Side-chain swaps in a nanobody designed against a bacterial transporter

A proline in a loop near the target's N terminus marked the site, lying against a tryptophan and a phenylalanine of the starting nanobody. The target was a bacterial transporter, possibly a single domain of it, and the site ran from that loop onto neighboring helices. All structures and binding outcomes here were predicted by computation, and none was measured.

Target sequence: MEQQSKDPLHGKRLDAILEELVEYYNGFEKLGEQINIKCFTDNPSISSSLKFLRKTPWARTKVESLYLFVLRQKKRDKGN

Starting nanobody: QWQLVESGGGLVQAGGSLRLSCTASGFTVSDYVMAWYRQTAGNEREWVAFIDANDYADYAKSVKGRFTISRDNAKNTVYLQMNSLKPEDTAVYYCATRDYDGDDRIKLHWGQGTPVTVSS

Predicted structure:
């Protein structure tokens, strides 16, 4: 009842978002299929991806939008 | 430099409507998650709505069904259409976009705000 009265990205760190996405997709290979960028496909790591995302707003926004989609999917799976 | 400029606020009777505008410069609104927040005196800013880079929108429970966020890419502008306004909607409304501080926390960049007063 009291969920969703806040911005779903509220207080979320970029590293936490990335870690949750990597877990949801079981690795960078599947994550790279969702967002086809080199930091996810070419020798990926959390650290190297964060370096790229910190300075690349368009890529960061794709990551944020995918995270919002994942939250919706998790909510659907639990609430249905 | 990035600028966000809100407009369209004012005084309106309960049950009325207003459309707020937020025009951006220095970046393209369609490449960012854009949001509206509002603040009443003595309170923290509260989230109202977002629109993501794929045009998916969502809303705080208190405004869902009454407010609509949208984007006009040609004008680099985000809107908040507010219908069926209530006195409880009285606040200063802020347009925001997301950035990160040096610790990767989400940090919002704000416009100056546009005040909305809903009288009964």
């Amino acid at each position: 009842m009291e969920q969703q009265s806040k911005d779903p990205l509220h207080g979320k760190r970029l590293d936490a978002i990335l870690e949750e996405l990597v877990e949801y997709y079981n690795g960078f290979e599947k994550l790279g299929e969702q967002i086809n960028i080199k930091c996810f496909t070419d020798n990926p790591s959390i650290s190297s991806s964060l370096k790229f995302l910190r300075k690349t707003p368009w890529a960061r926004t794709k990551v944020e939008s995918l995270y919002l989609f994942v939250l919706r999917q998790k909510k659907r799976d639990k609430g249905n | 430099q990035w600028q966000l400029v809100e407009s369209g606020g004012g005084l309106v009777q309960a049950g009325g409507s207003l459309r707020l505008s937020c025009t951006a410069s220095g970046f393209t609104v369609s490449d960012y998650v854009m949001a509206w927040y509002r603040q009443t005196a003595g309170n923290e800013r509260e989230w109202v709505a977002f629109i993501d880079a794929n045009d998916y929108a969502d809303y705080a429970k208190s405004v869902k069904g009454r407010f609509t966020i949208s984007r006009d890419n040609a004008k680099n502008t985000v809107y908040l259409q507010m219908n069926s306004l209530k006195p409880e909607d009285t606040a200063v409304y802020y347009c925001a976009t997301r950035d990160y501080d040096g610790d990767d926390r989400i940090k919002l960049h704000w416009g100056q705000g546009t005040p909305v007063t809903v009288s009964s």

Residues are numbered sequentially along each chain, not by an antibody scheme.

1. The first swap was Y56Q, in CDR2. Between the starting design and this variant, neither was predicted to be the better binder. The binder's Tyr56 had rested on the target's Arg72, which glutamine only grazed. A new salt bridge from the binder's Asp52 to that arginine may have offset the loss. The starting design was retained.

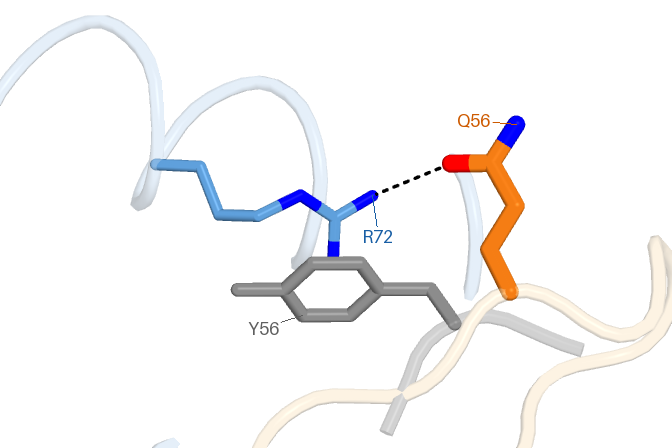
Y56Q beside the target's Arg72, with the old side chain in gray, the new one in orange and the target in blue. Dashes in these pictures mark polar contacts in a single prediction; only those that persist from model to model count as bonds in the text.

2. With D52T, also in CDR2, predicted binding was weaker than for the starting design. The binder's Asp52 had sat against Ser65 on a target helix. The variant could not be placed reliably, so a poor fit for the branched, uncharged threonine was only an inference.

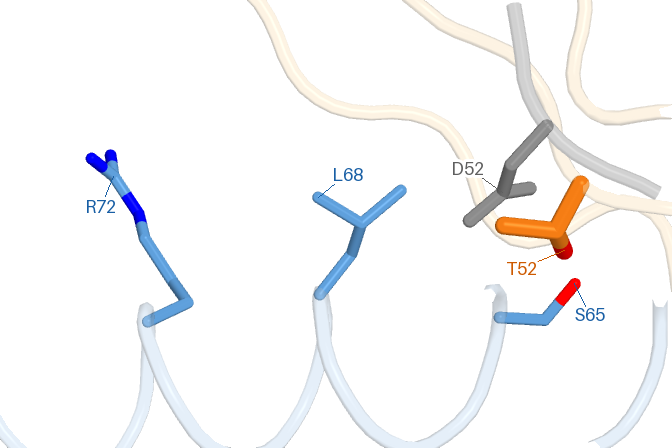
D52T with the target's Ser65, Leu68 and Arg72.

3. R105A, in CDR3, was evaluated, and the predicted effect was unfavorable. The binder's Arg105 had touched the target's Arg13, putting like charges close together. Alanine removed that repulsion but also most of the side chain, and no dependable model showed which mattered more.

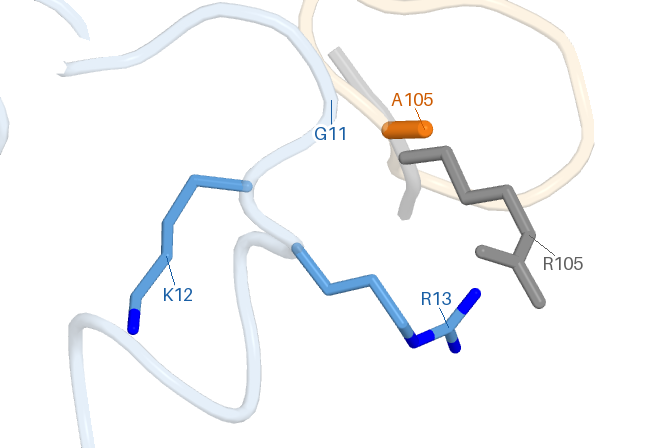
R105A with the target's Gly11, Lys12 and Arg13.

4. The swap Y100R, in CDR3, loosened the binder's predicted hold. Its Tyr100 had lain against the target's Leu14, Arg60 and Glu64, hydrogen-bonding to the glutamate. The variant's position was uncertain, but a flexible cation plausibly suited the nearby leucine and arginine less than an aromatic ring did.

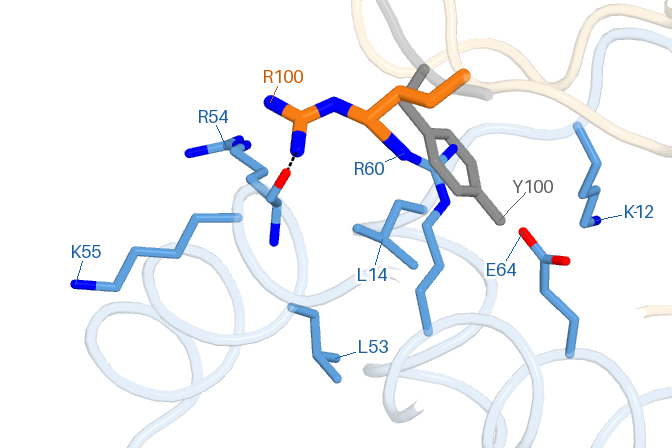
Y100R among target residues including Leu14, Arg54, Arg60 and Glu64.

5. What D103Y did to predicted binding was reduce it. The binder's Asp103, in CDR3, had made a backbone hydrogen bond to the target's Arg13. No clear arrangement emerged for tyrosine; the small acid may have favored the loop's shape or complemented the nearby positive charge.

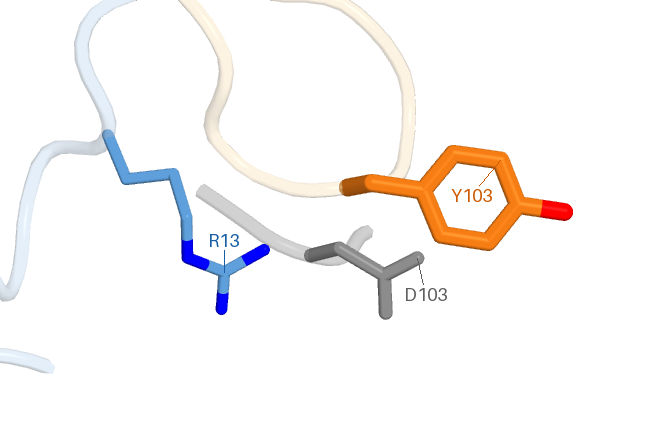
D103Y with the target's Arg13.

6. With R98A, in CDR3, predicted binding worsened sharply. The binder's Arg98 had formed a salt bridge with the target's Asp7 and leaned on its Leu9. Alanine offered neither reach nor polar groups, a possible explanation that the unsettled model could not confirm.

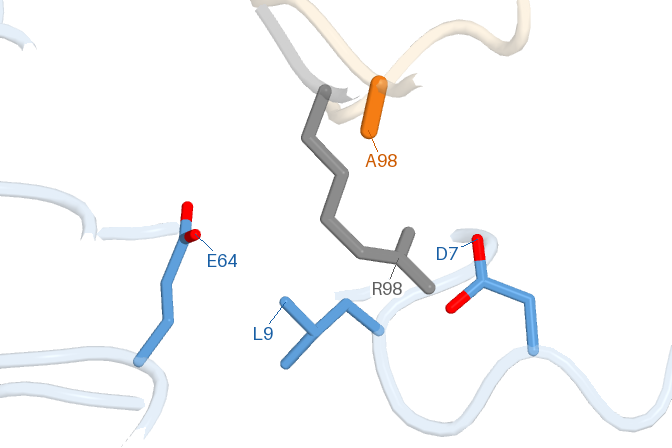
R98A with the target's Asp7, Leu9 and Glu64.

7. Of the starting design and the Y32D variant, the better predicted binder was the starting design. The binder's Tyr32, in CDR1, had rested on the target's Pro57. Aromatic rings pair well with proline, and aspartate probably could not stand in, although its placement was unresolved.

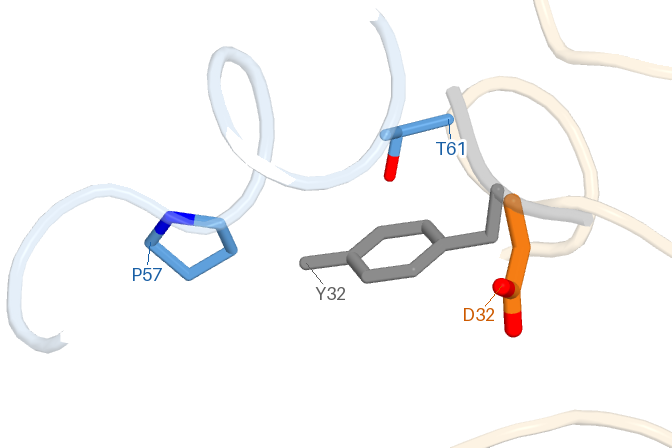
Y32D with the target's Pro57 and Thr61.

8. For R105W, computed binding strength seemed lower than for the starting design. Tryptophan replaced the charge beside the target's Arg13 with a large ring and gave no trustworthy complex. Since alanine had also lost ground, arginine appeared to contribute something that the contacts did not explain.

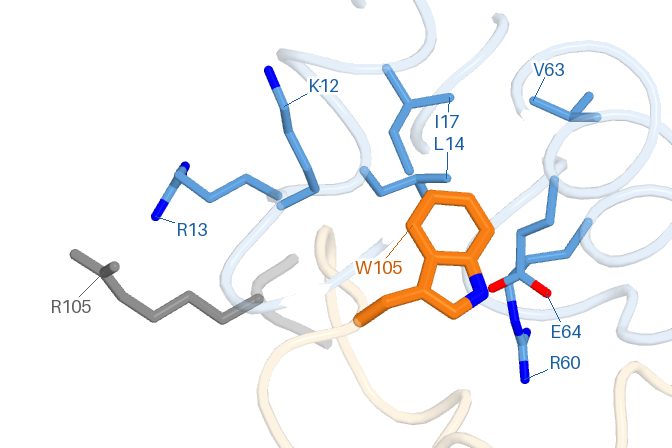
R105W laid onto the earlier design's pose, with target residues including Lys12, Arg13, Leu14 and Glu64.

9. The next step tested D58F, in CDR2, and the prediction was favorable. The binder's Asp58 had made no lasting contact, whereas phenylalanine reached the target's Pro8, Leu68 and Arg72. The ring probably helped by covering nonpolar surface between loop and helix. Elsewhere, the binder's Trp47 gained a backbone hydrogen bond to the target's Ser5, while some CDR3 packing was lost. This became the best design so far.

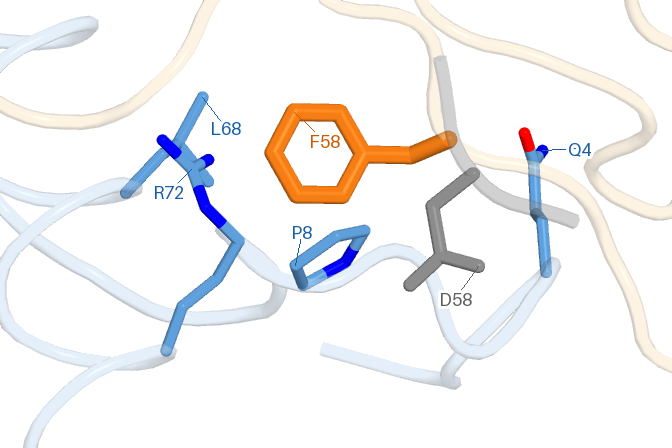
D58F with the target's Gln4, Pro8, Leu68 and Arg72.

10. Y32E, made on the D58F design, left the predicted hold much looser. Again an acid replaced the ring against the target's Pro57, and again the complex was poorly defined. Glutamate's extra length was apparently no substitute for an aromatic face.

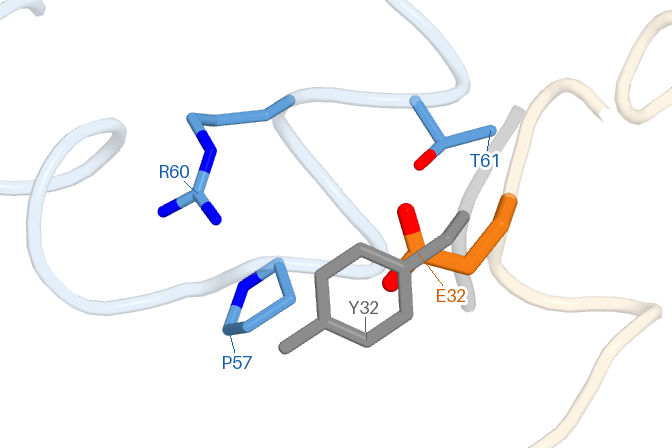
Y32E with the target's Pro57, Arg60 and Thr61.

11. Relative to the best design so far, A53E in CDR2 reduced predicted binding. Glutamate kept alanine's contact with the target's Thr61 and its backbone hydrogen bond to Ser65, and added a salt bridge to the target's Lys62. An exposed salt bridge often gains little, and this one may not have repaid the cost of fitting a larger side chain against the helix.

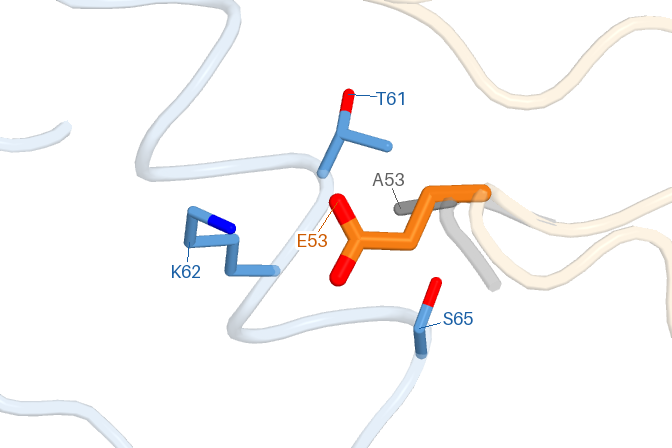
A53E with the target's Thr61, Lys62 and Ser65.

12. With A53G, predicted binding improved. Glycine gave up the contact with the target's Thr61 but kept the backbone hydrogen bond to its Ser65. Taken with the glutamate result, this suggested that backbone fit mattered more here than side-chain contact. Both variants lost the bond from the binder's Trp47 to the target's Ser5, so that could not explain their difference. A53G was carried forward alongside D58F.

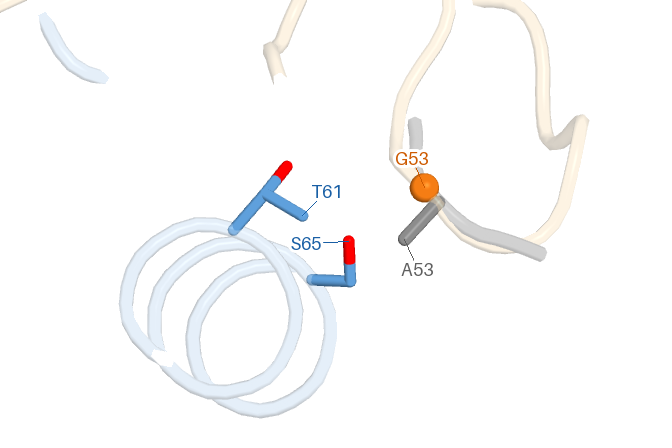
A53G with the target's Thr61 and Ser65.

13. Between the best design so far and its F50V variant, the prediction preferred the former. The binder's Phe50, in CDR2, had spanned the target's Asp7, Pro8, Leu9 and Leu68, but valine reached only Pro8. Though still hydrophobic, it seemed too short to link loop and helix.

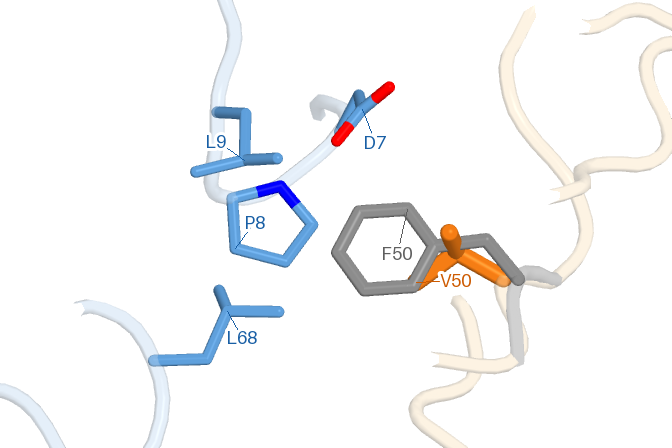
F50V with the target's Asp7, Pro8, Leu9 and Leu68.

14. Modelled binding for Y32S was weaker than for the best design so far. Serine lost the target's Pro57 and merely brushed its Thr61. Gains elsewhere, including a salt bridge from the binder's Arg98 to the target's Asp7, did not compensate. Because serine is neutral, the missing ring was the likeliest cause shared by the losses at this position.

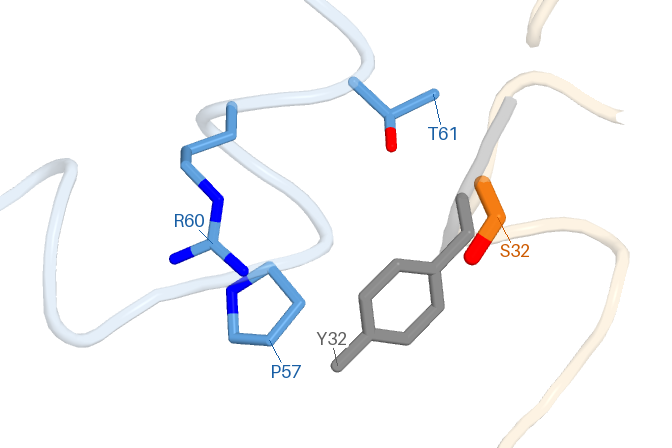
Y32S with the target's Pro57, Arg60 and Thr61.

15. The effect of R98Q on predicted binding was to improve it. By now the binder's Arg98 touched the target's Leu9, hydrogen-bonded to the backbone of its Leu9 and Lys12, and paired with its Glu64. Glutamine only skimmed the target's Asp7 and Leu9, while the binder's Ile106 settled onto that leucine. These contacts did not readily explain the gain. Glutamine may have been cheaper to bury than arginine while filling space that alanine left empty, though alanine was tested in an earlier design. R98Q was kept.

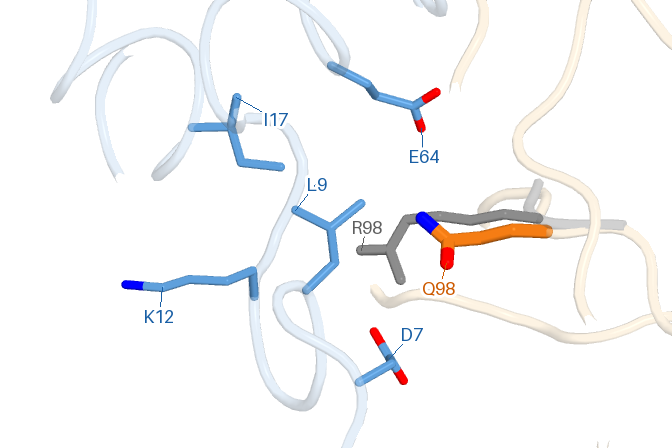
R98Q with the target's Asp7, Leu9, Lys12, Ile17 and Glu64.

16. With D52A, predicted binding worsened greatly. The binder's Asp52 had fitted against the target's Ser65 and Leu68, which alanine scarcely reached, and the binder's Tyr56 also lost contact with the target's Arg72. Together with the threonine result, this suggested that aspartate's shape and charge helped seat CDR2 on the helix.

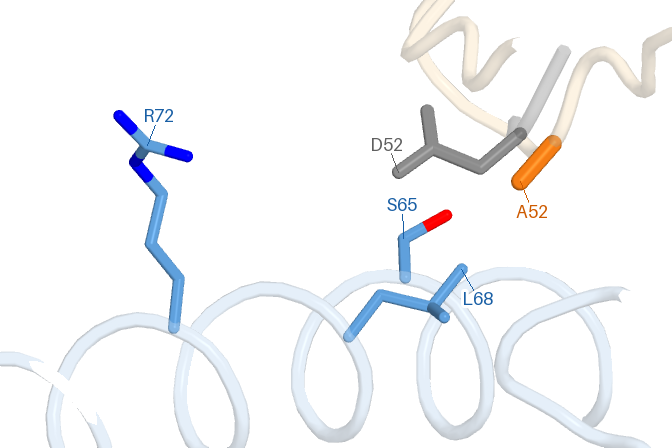
D52A with the target's Ser65, Leu68 and Arg72.

The best design overall combined A53G, D58F and R98Q. It was predicted to bind far better than the start, with a confidently modelled interface.

Final nanobody: QWQLVESGGGLVQAGGSLRLSCTASGFTVSDYVMAWYRQTAGNEREWVAFIDGNDYAFYAKSVKGRFTISRDNAKNTVYLQMNSLKPEDTAVYYCATQDYDGDDRIKLHWGQGTPVTVSS

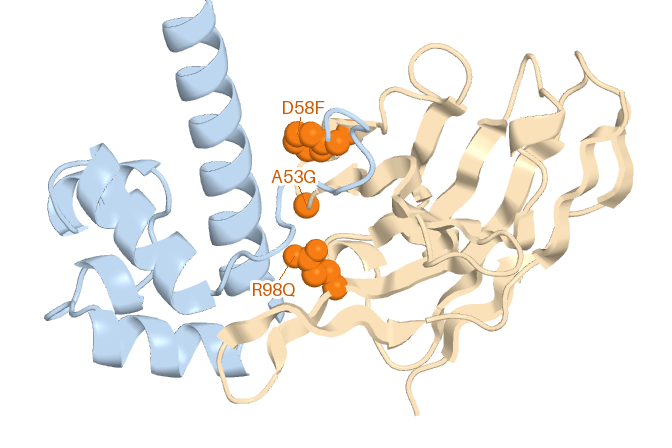
The final complex, with the target in pale blue, the binder in pale orange and the side chains changed from the start as orange spheres.

The predictions favored aromatic cover around the target's Pro8, supplied by the binder's Trp47, Phe50 and Phe58, with the phenylalanines extending to the target's Leu68. They also favored the binder's Tyr32 on the target's Pro57, and the binder's Tyr100 among the target's Leu14, Arg60 and Glu64. Beside the target's Ser65, the preferred binder residues were aspartate at 52 and glycine at 53. In CDR3, glutamine did best at 98, and Asp103 and Arg105 outperformed their replacements. The binder's Asp99 and Asp104 formed salt bridges to the target's Arg60 and Arg54, respectively, but were never varied.

The swaps to avoid, by these predictions, were those that removed the rings at binder positions 32, 50 or 100, cut 52 or 98 down to alanine, or placed a long acid at 53. Neither adding a salt bridge nor removing a like-charge pair was enough by itself to improve predicted binding.